The nanobody covers a patch of a Methanobrevibacter protein adenylyltransferase formed by one face of a helix, the loop that follows it and a neighbouring acidic loop. All structures and outcomes described here come from computation, and none has been measured.

Target sequence: MNRKEIAIDFANSLNHPEIEKIILFGSVARGDDTEDSDIDVIIFVANERDEFKINDDVYTKVMDIVCNNMEYISAKIININHYNKYKHNAFYSNVDKEGVILA

Starting nanobody: QVQLVESGGGSVQAGGSLRLSCAASGSISGIMIMGWYRQAPGKQRELVAAIDPGGGTTYADFVKGRFTISRDNAKNTVYLQMNSLKPEDTAVYYCKAFELDPGGRLVRGDYWGQGTQVTVSS

Co-folded model of the target and the binder:
Amino acid sequence: MNRKEIAIDFANSLNHPEIEKIILFGSVARGDDTEDSDIDVIIFVANERDEFKINDDVYTKVMDIVCNNMEYISAKIININHYNKYKHNAFYSNVDKEGVILA
Amino acid sequence: QVQLVESGGGSVQAGGSLRLSCAASGSISGIMIMGWYRQAPGKQRELVAAIDPGGGTTYADFVKGRFTISRDNAKNTVYLQMNSLKPEDTAVYYCKAFELDPGGRLVRGDYWGQGTQVTVSS
């Protein structure tokens, strides 16, 4: 299973109503990843406090991918309102350019 | 630093067997999740098998019961027994490992071995 497929499966395993969207970014999304690359993922939640509601399950799913695929998903949980407010900063602009929506 | 050293590669005829070993050494602070990848010429590196510290195993679909991954925790060594080898199994086989801390959390950085060549002739 390639890294994009792994990222899609990871995103689909997260069945939480708090999640607004999940984006693959970084070298895997660009297609220039190497053997040493992580799989970079942003998980957007509706409210700042919602991060704590999903954090343990996200970590469990990251460890499942390590055990089953020997790959590491570097997952960040971000408040979507913060993203929308600051989406033109350099980091979010790069995410918008290269990101692939997973869910 | 952790170092991974593969051994046991070589040339065999189709239907033959090989046993690969990957020994982890160096500053190991915890326990390892270990696995094997392979890369055939012109193809991307692909997972073959993985084993967690408790002995749980995962195999790629193309293995179809022909390969068995096992580990010796006392030696920090993982093995890949490869039976019923086919010409399609010809590749460089790489060991990969993740380290867990004593609390069971993933330590930053994965480790790769240098690779060992497996050649299966028809």
């Amino acid at each position: 299973m390639n890294r994009k497929e792994i990222a899609i499966d990871f995103a689909n395993s997260l069945n939480h109503p708090e999640i607004e969207k999940i984006i693959l970014f970084g070298s895997v999304a660009r297609g220039d990843d190497t053997e040493d690359s992580d799989i970079d993922v942003i998980i957007f939640v509706a409210n700042e406090r919602d991060e704590f509601k999903i954090n343990d399950d996200v970590y469990t799913k990251v460890m499942d991918i390590v055990c089953n695929n020997m790959e590491y998903i570097s997952a960040k949980i971000i408040n979507i309102n913060h993203y929308n407010k600051y989406k033109h900063n350099a980091f979010y602009s790069n995410v918008d350019k290269e990101g692939v929506i997973l869910a | 630093q952790v170092q991974l050293v593969e051994s046991g590669g070589g040339s065999v005829q189709a239907g033959g067997s090989l046993r690969l070993s990957c020994a982890a050494s160096g500053s190991i602070s915890g326990i390892m999740i270990m696995g094997w990848y392979r890369q055939a010429p012109g193809k991307q590196r692909e997972l073959v098998a993985a084993i967690d510290p408790g002995g749980g195993t995962t195999y790629a679909d193309f293995v179809k019961g022909r390969f068995t991954i096992s580990r010796d925790n006392a030696k920090n060594t993982v093995y890949l027994q490869m039976n019923s080898l086919k010409p399609e199994d010809t590749a460089v086989y790489y060991c990969k490992a993740f380290e867990l801390d004593p609390g069971g959390r993933l330590v930053r950085g994965d480790y790769w071995g240098q690779g060992t060549q497996v050649t299966v002739s028809s």

Numbering is sequential along each chain and follows no antibody scheme. In the starting design, target M70 lies among binder Y37, L47, A50, K96 and F98, and its backbone hydrogen-bonds to Y37 and K96. Target V66 meets binder I33, F98 and L106, the last two also reaching target Y72. Each variant is compared with the reference, the best design so far.

## Variant 1: A50→L

With A50→L, computed binding goes down. The CDR2 alanine rests against target M70, whereas the leucine variant has no reliable placement, suggesting little room for a larger side chain. The starting design remains the reference.

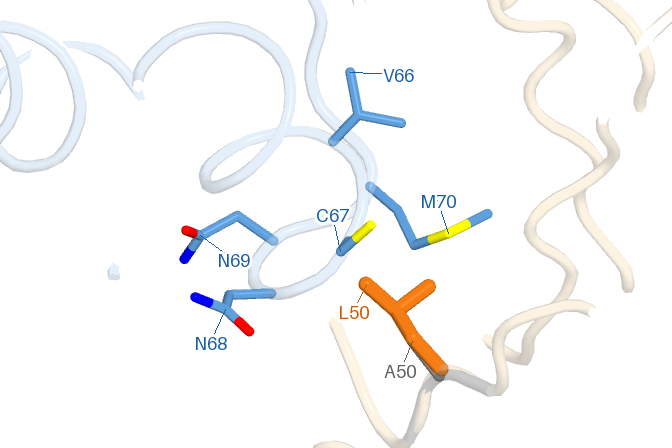
A50→L overlaid on the reference pose, with the old side chain gray, the new one orange and target V66 to M70 blue. Each close-up shows one of several predicted models, with close polar atoms joined by dashes; a bond that most other predictions lack is treated as absent in the text.

## Variant 2: G35→L/A50→L

G35→L/A50→L gives a poorer predicted binder. G35 in CDR1 only grazes target M70, and with both leucines the complex is uncertain. Since A50→L is unfavorable alone, the contribution of L35 is unknown.

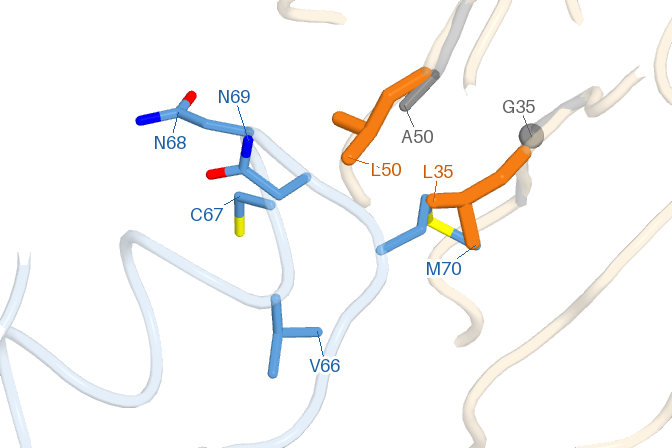
G35→L/A50→L overlaid on the reference pose beside target V66 to M70.

## Variant 3: L100→I

L100→I leaves computed binding about the same. The CDR3 leucine brushes target M63 and its isomer packs against it, but the closer contact brings no evident benefit and is not kept.

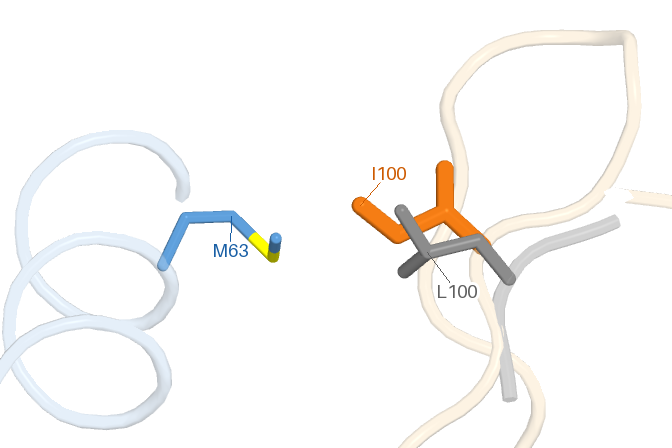
L100→I beside target M63.

## Variant 4: G35→Y/F98→W

The predicted effect of G35→Y/F98→W is negative. Both mutations add bulk near target M70, where F98 of CDR3 also touches V66 and Y72. No dependable pose emerges, perhaps through crowding, though neither mutation is isolated.

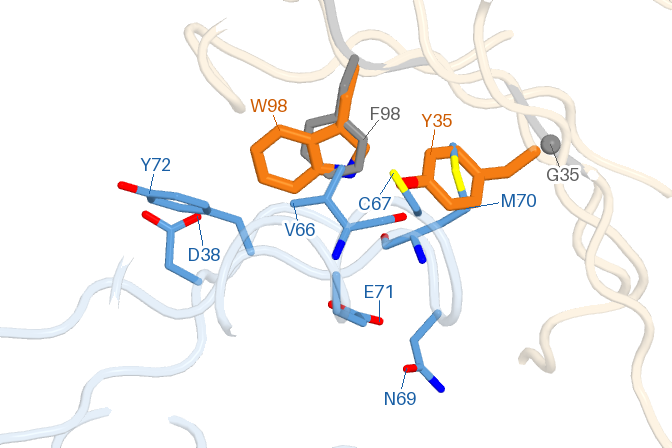
G35→Y/F98→W overlaid on the reference pose near target V66, M70 and Y72.

## Variant 5: F98→W/L106→F

F98→W/L106→F is about level with the reference by the score. The pose shifts: W98 keeps target V66 but exchanges M70 and Y72 for C67, while CDR3 residue 106 leaves V66 and Y72 for D36. Binder D52 gains a hydrogen bond to target Y59, and binder V107 meets V66 and M70 as K96 loses its M70 packing. These changes appear to cancel, and the reference stands.

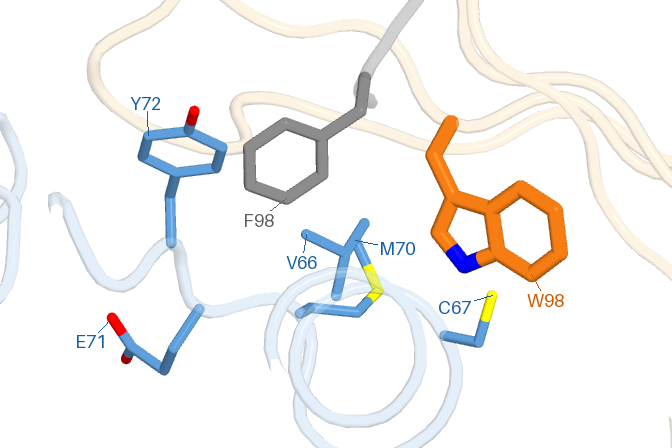
F98→W with target V66, C67, M70 and Y72.

## Variant 6: A50→V

A50→V is less likely to bind, by the model. The alanine's contact with target M70 gives way to an uncertain pose, so even a small branched side chain seems too large here.

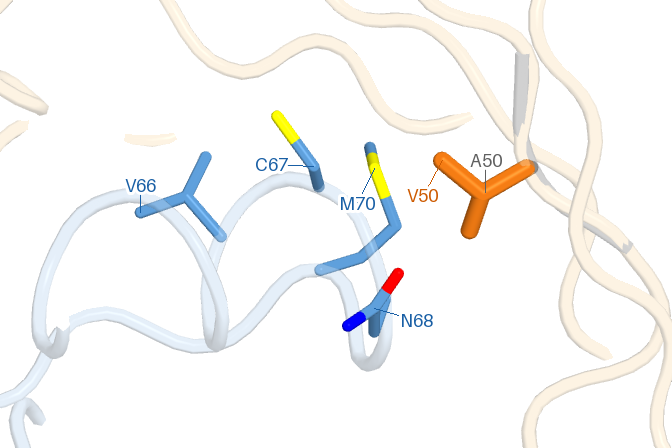
A50→V overlaid on the reference pose near target V66, C67 and M70.

## Variant 7: I33→G/F98→W

I33→G/F98→W is inferior by the score. Both original residues touch target V66, and the variant cannot be placed reliably. Removing the hydrophobic side chain of I33 in CDR1 may cost packing, although the tryptophan could also contribute.

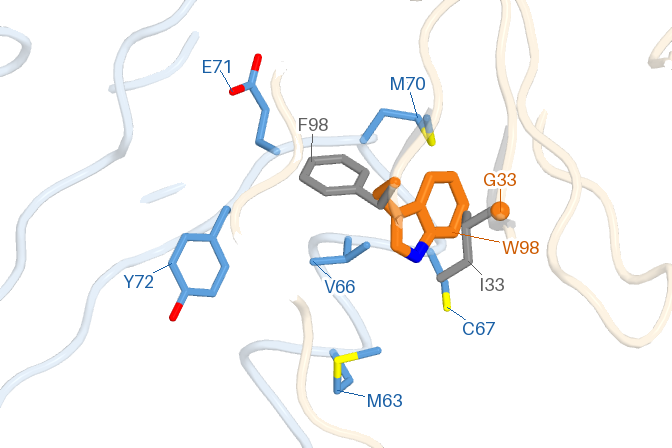
I33→G/F98→W overlaid on the reference pose near target V66, M70 and Y72.

## Variant 8: K96→M

Computed binding goes down with K96→M. This CDR3 lysine lies along target M70 and hydrogen-bonds to its backbone. Methionine offers a similar nonpolar length but no donor, which may explain the lack of a settled pose.

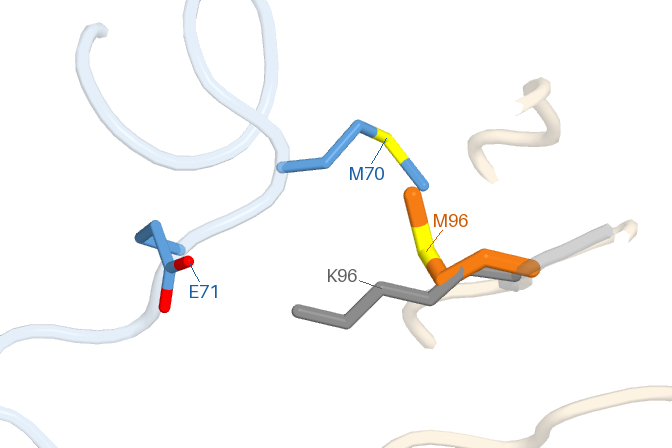
K96→M overlaid on the reference pose beside target M70 and E71.

## Variant 9: F98→H

F98→H makes a poorer predicted binder. Phenylalanine spans target V66, M70 and Y72, while the histidine variant has no trustworthy pose. Its more polar ring probably suits this hydrophobic surface less well.

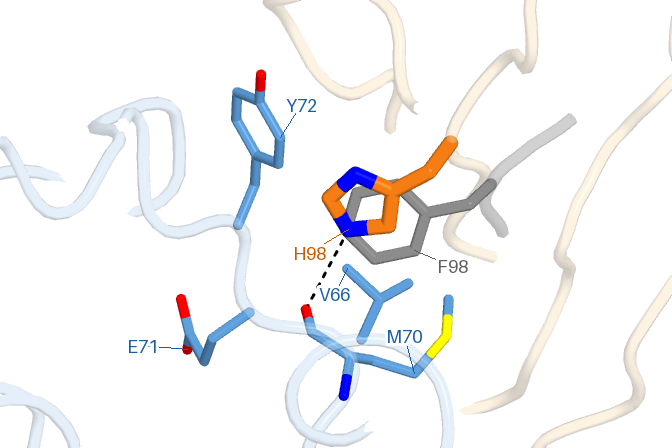
F98→H with target V66, M70, E71 and Y72.

## Variant 10: L100→Y

L100→Y has a negative predicted effect. Leucine lightly touches target M63, and tyrosine leaves the binding mode unresolved. As isoleucine is tolerated, the site may prefer a compact aliphatic group to a long, polar-tipped ring.

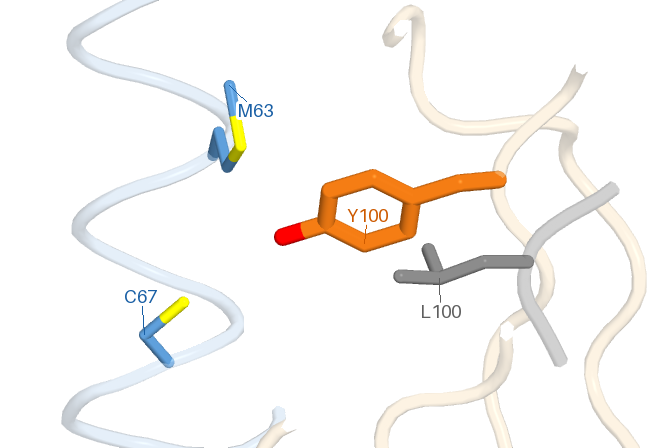
L100→Y near target M63 and C67.

## Variant 11: A50→M

A50→M is inferior by the score. As with leucine and valine, replacing the alanine next to target M70 yields no convincing complex. Even a flexible chain fares poorly, pointing to size as the limit. The reference is still the starting design.

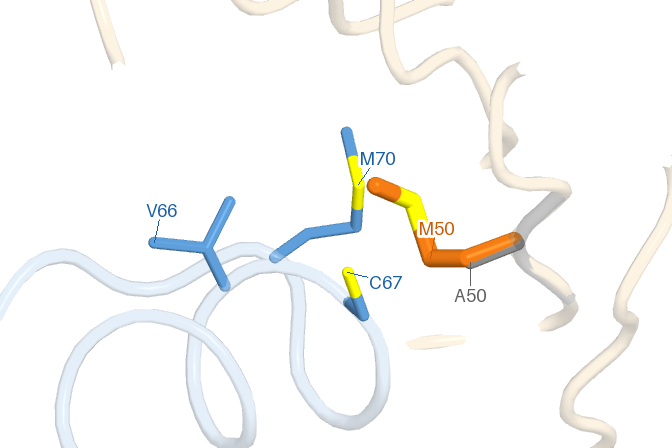
A50→M overlaid on the reference pose near target V66, C67 and M70.

## Variant 12: D110→S

With D110→S, computed binding goes up, and this variant becomes the reference. Neither residue at this CDR3 position holds a stable target contact, though binder L100 now packs against target M63. Removing a negative charge near target E35 and D36 may ease repulsion, but direct contacts do not explain the gain.

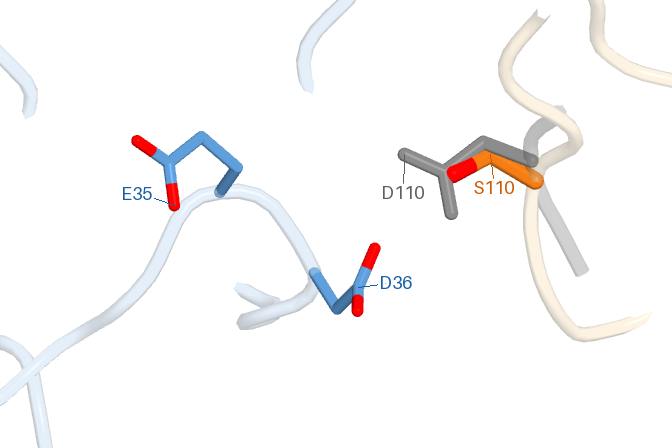
D110→S near target E35 and D36.

## Variant 13: G35→L/R105→S

G35→L/R105→S is far less likely to bind, by the model, and is set aside. In the reference, G35 skims target M70 and R105 of CDR3 lies against target Y59. The variant has no reliable pose, and crowding at the first site or lost packing at the second could be responsible.

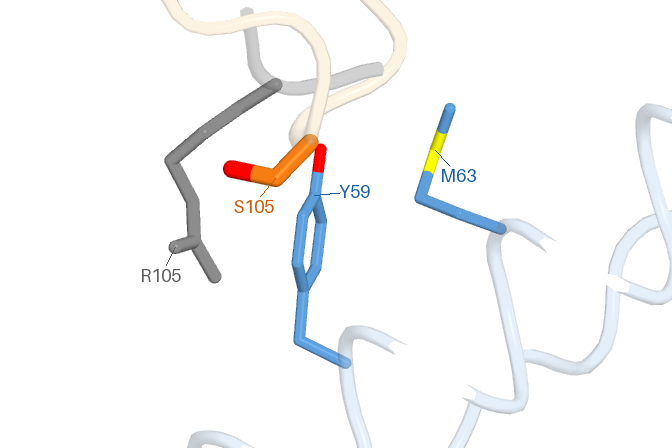
R105→S overlaid on the reference pose near target Y59 and M63.

## Variant 14: F98→L/L106→G

F98→L/L106→G is a better predicted binder, and both mutations join S110 in the reference. Where F98 touches target V66, M70, E71 and Y72, L98 keeps only M70, and G106 gives up the leucine's packing on Y72. Binder V107 now reaches V66 and Y72, and I33 reaches M70, although the hydrogen bonds from binder Y37 to M70 and from binder T58 to N68 disappear. The smaller residues may let CDR3 settle differently, but their effects cannot be separated.

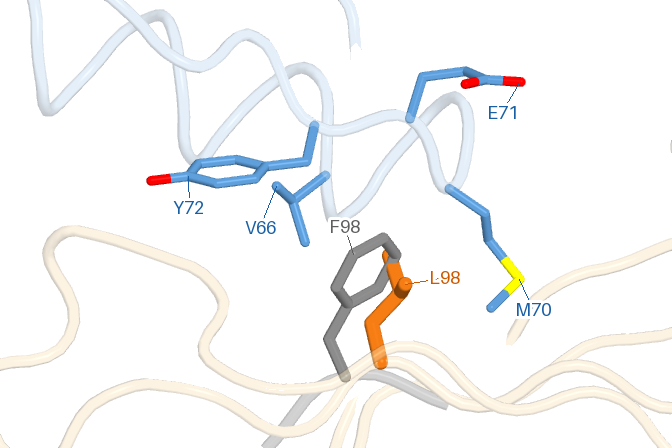
F98→L with target V66, M70, E71 and Y72.

## Variant 15: G35→M/T58→Y

The predicted effect of G35→M/T58→Y is strongly negative, so neither mutation is kept. G35 makes only glancing contact with target M70, as does T58 of CDR2 with C67 and N68. Enlarging both leaves no credible pose, suggesting that light contact need not mean spare room.

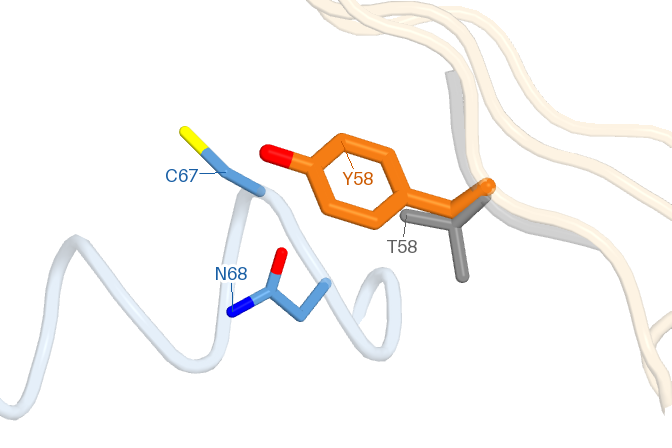
T58→Y overlaid on the reference pose beside target C67 and N68.

## Variant 16: M34→Y/V107→F

M34→Y/V107→F is superior by the score and becomes the reference. Residue 34 in CDR1 hardly meets target M70 in either form. In CDR3, F107 keeps the valine's contact with target Y72 and trades V66 for D38, its broad ring spanning the two target loops.

Binder T58 gains a hydrogen bond to the target C67 backbone, and binder K96 forms a salt bridge with E71 while approaching the like-charged R3. Contacts from binder I33 to C67, R45 to E35 and W112 to D36 are lost. The gain belongs to the pair, since neither mutation is tested alone.

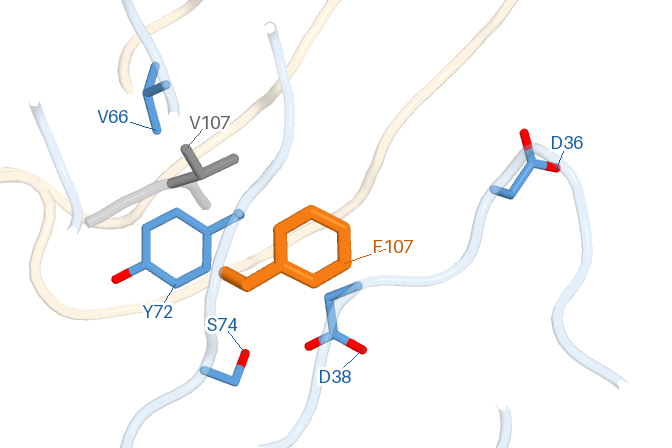
V107→F with target D38, V66, Y72 and S74.

## Variant 17: L98→A/F107→N

With L98→A/F107→N, computed binding goes down sharply. L98 in the current reference packs against target V66, M70 and E71, whereas alanine only brushes the first two. N107 keeps target Y72 and hydrogen-bonds to D38, and binder D52 gains contact with C67, but K96 loses both its E71 salt bridge and its proximity to R3. The new contacts apparently cannot make up for the lost nonpolar surface and ion pair.

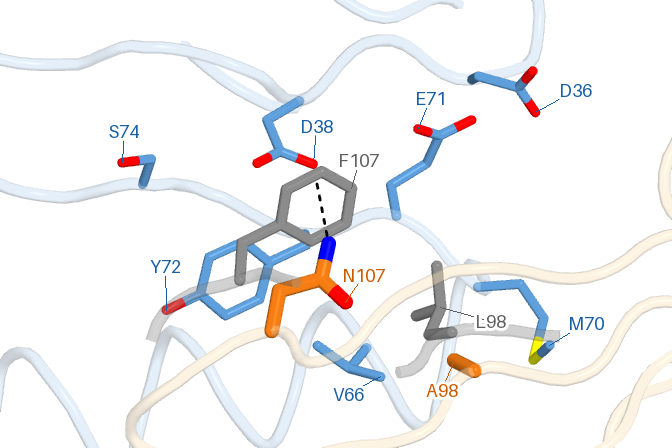
L98→A/F107→N with target D38, V66, M70, E71 and Y72.

## The resulting design

The best design is variant 16, a far better predicted binder than the start, with a confidently modelled interface. It carries M34→Y/F98→L/L106→G/V107→F/D110→S.

Final sequence: QVQLVESGGGSVQAGGSLRLSCAASGSISGIMIYGWYRQAPGKQRELVAAIDPGGGTTYADFVKGRFTISRDNAKNTVYLQMNSLKPEDTAVYYCKALELDPGGRGFRGSYWGQGTQVTVSS

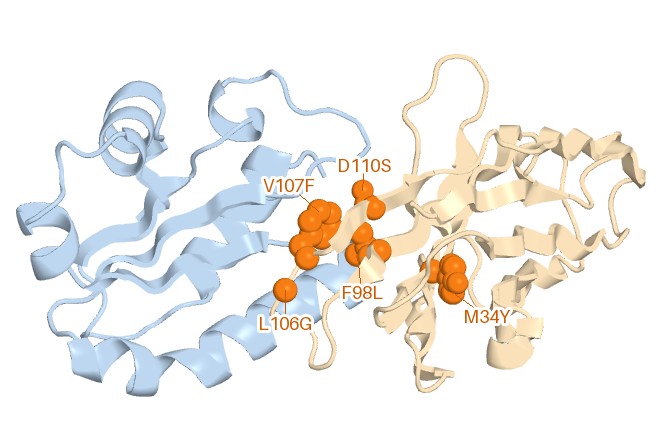
The final complex, with the target pale blue, the binder pale orange and side chains that differ from the start as orange spheres.

The predictions favor a close hydrophobic fit around target M70 and V66, supplied by binder I33, Y37, L47, A50 and L98. Position 50 does best as alanine, and position 96 as lysine, which can bond to both the M70 backbone and E71. Around target Y72, the favored arrangement has an aliphatic residue at 100, phenylalanine at 107 and, paired with L98, glycine at 106. In the final model, the backbones of G104 and G106 both hydrogen-bond to that tyrosine.

At the acidic rim, the model favors neutral serine over aspartate at 110, which in the final complex bonds to the target D36 backbone. Binder R45 and R105 form salt bridges with target E35 and D56, respectively. The predictions disfavor enlarging residue 50, methionine at 96, histidine at 98, tyrosine at 100, and stripping nonpolar surface from 98 and 107 together. Bulk at 35 also appears unfavorable, although it is only tested alongside other mutations.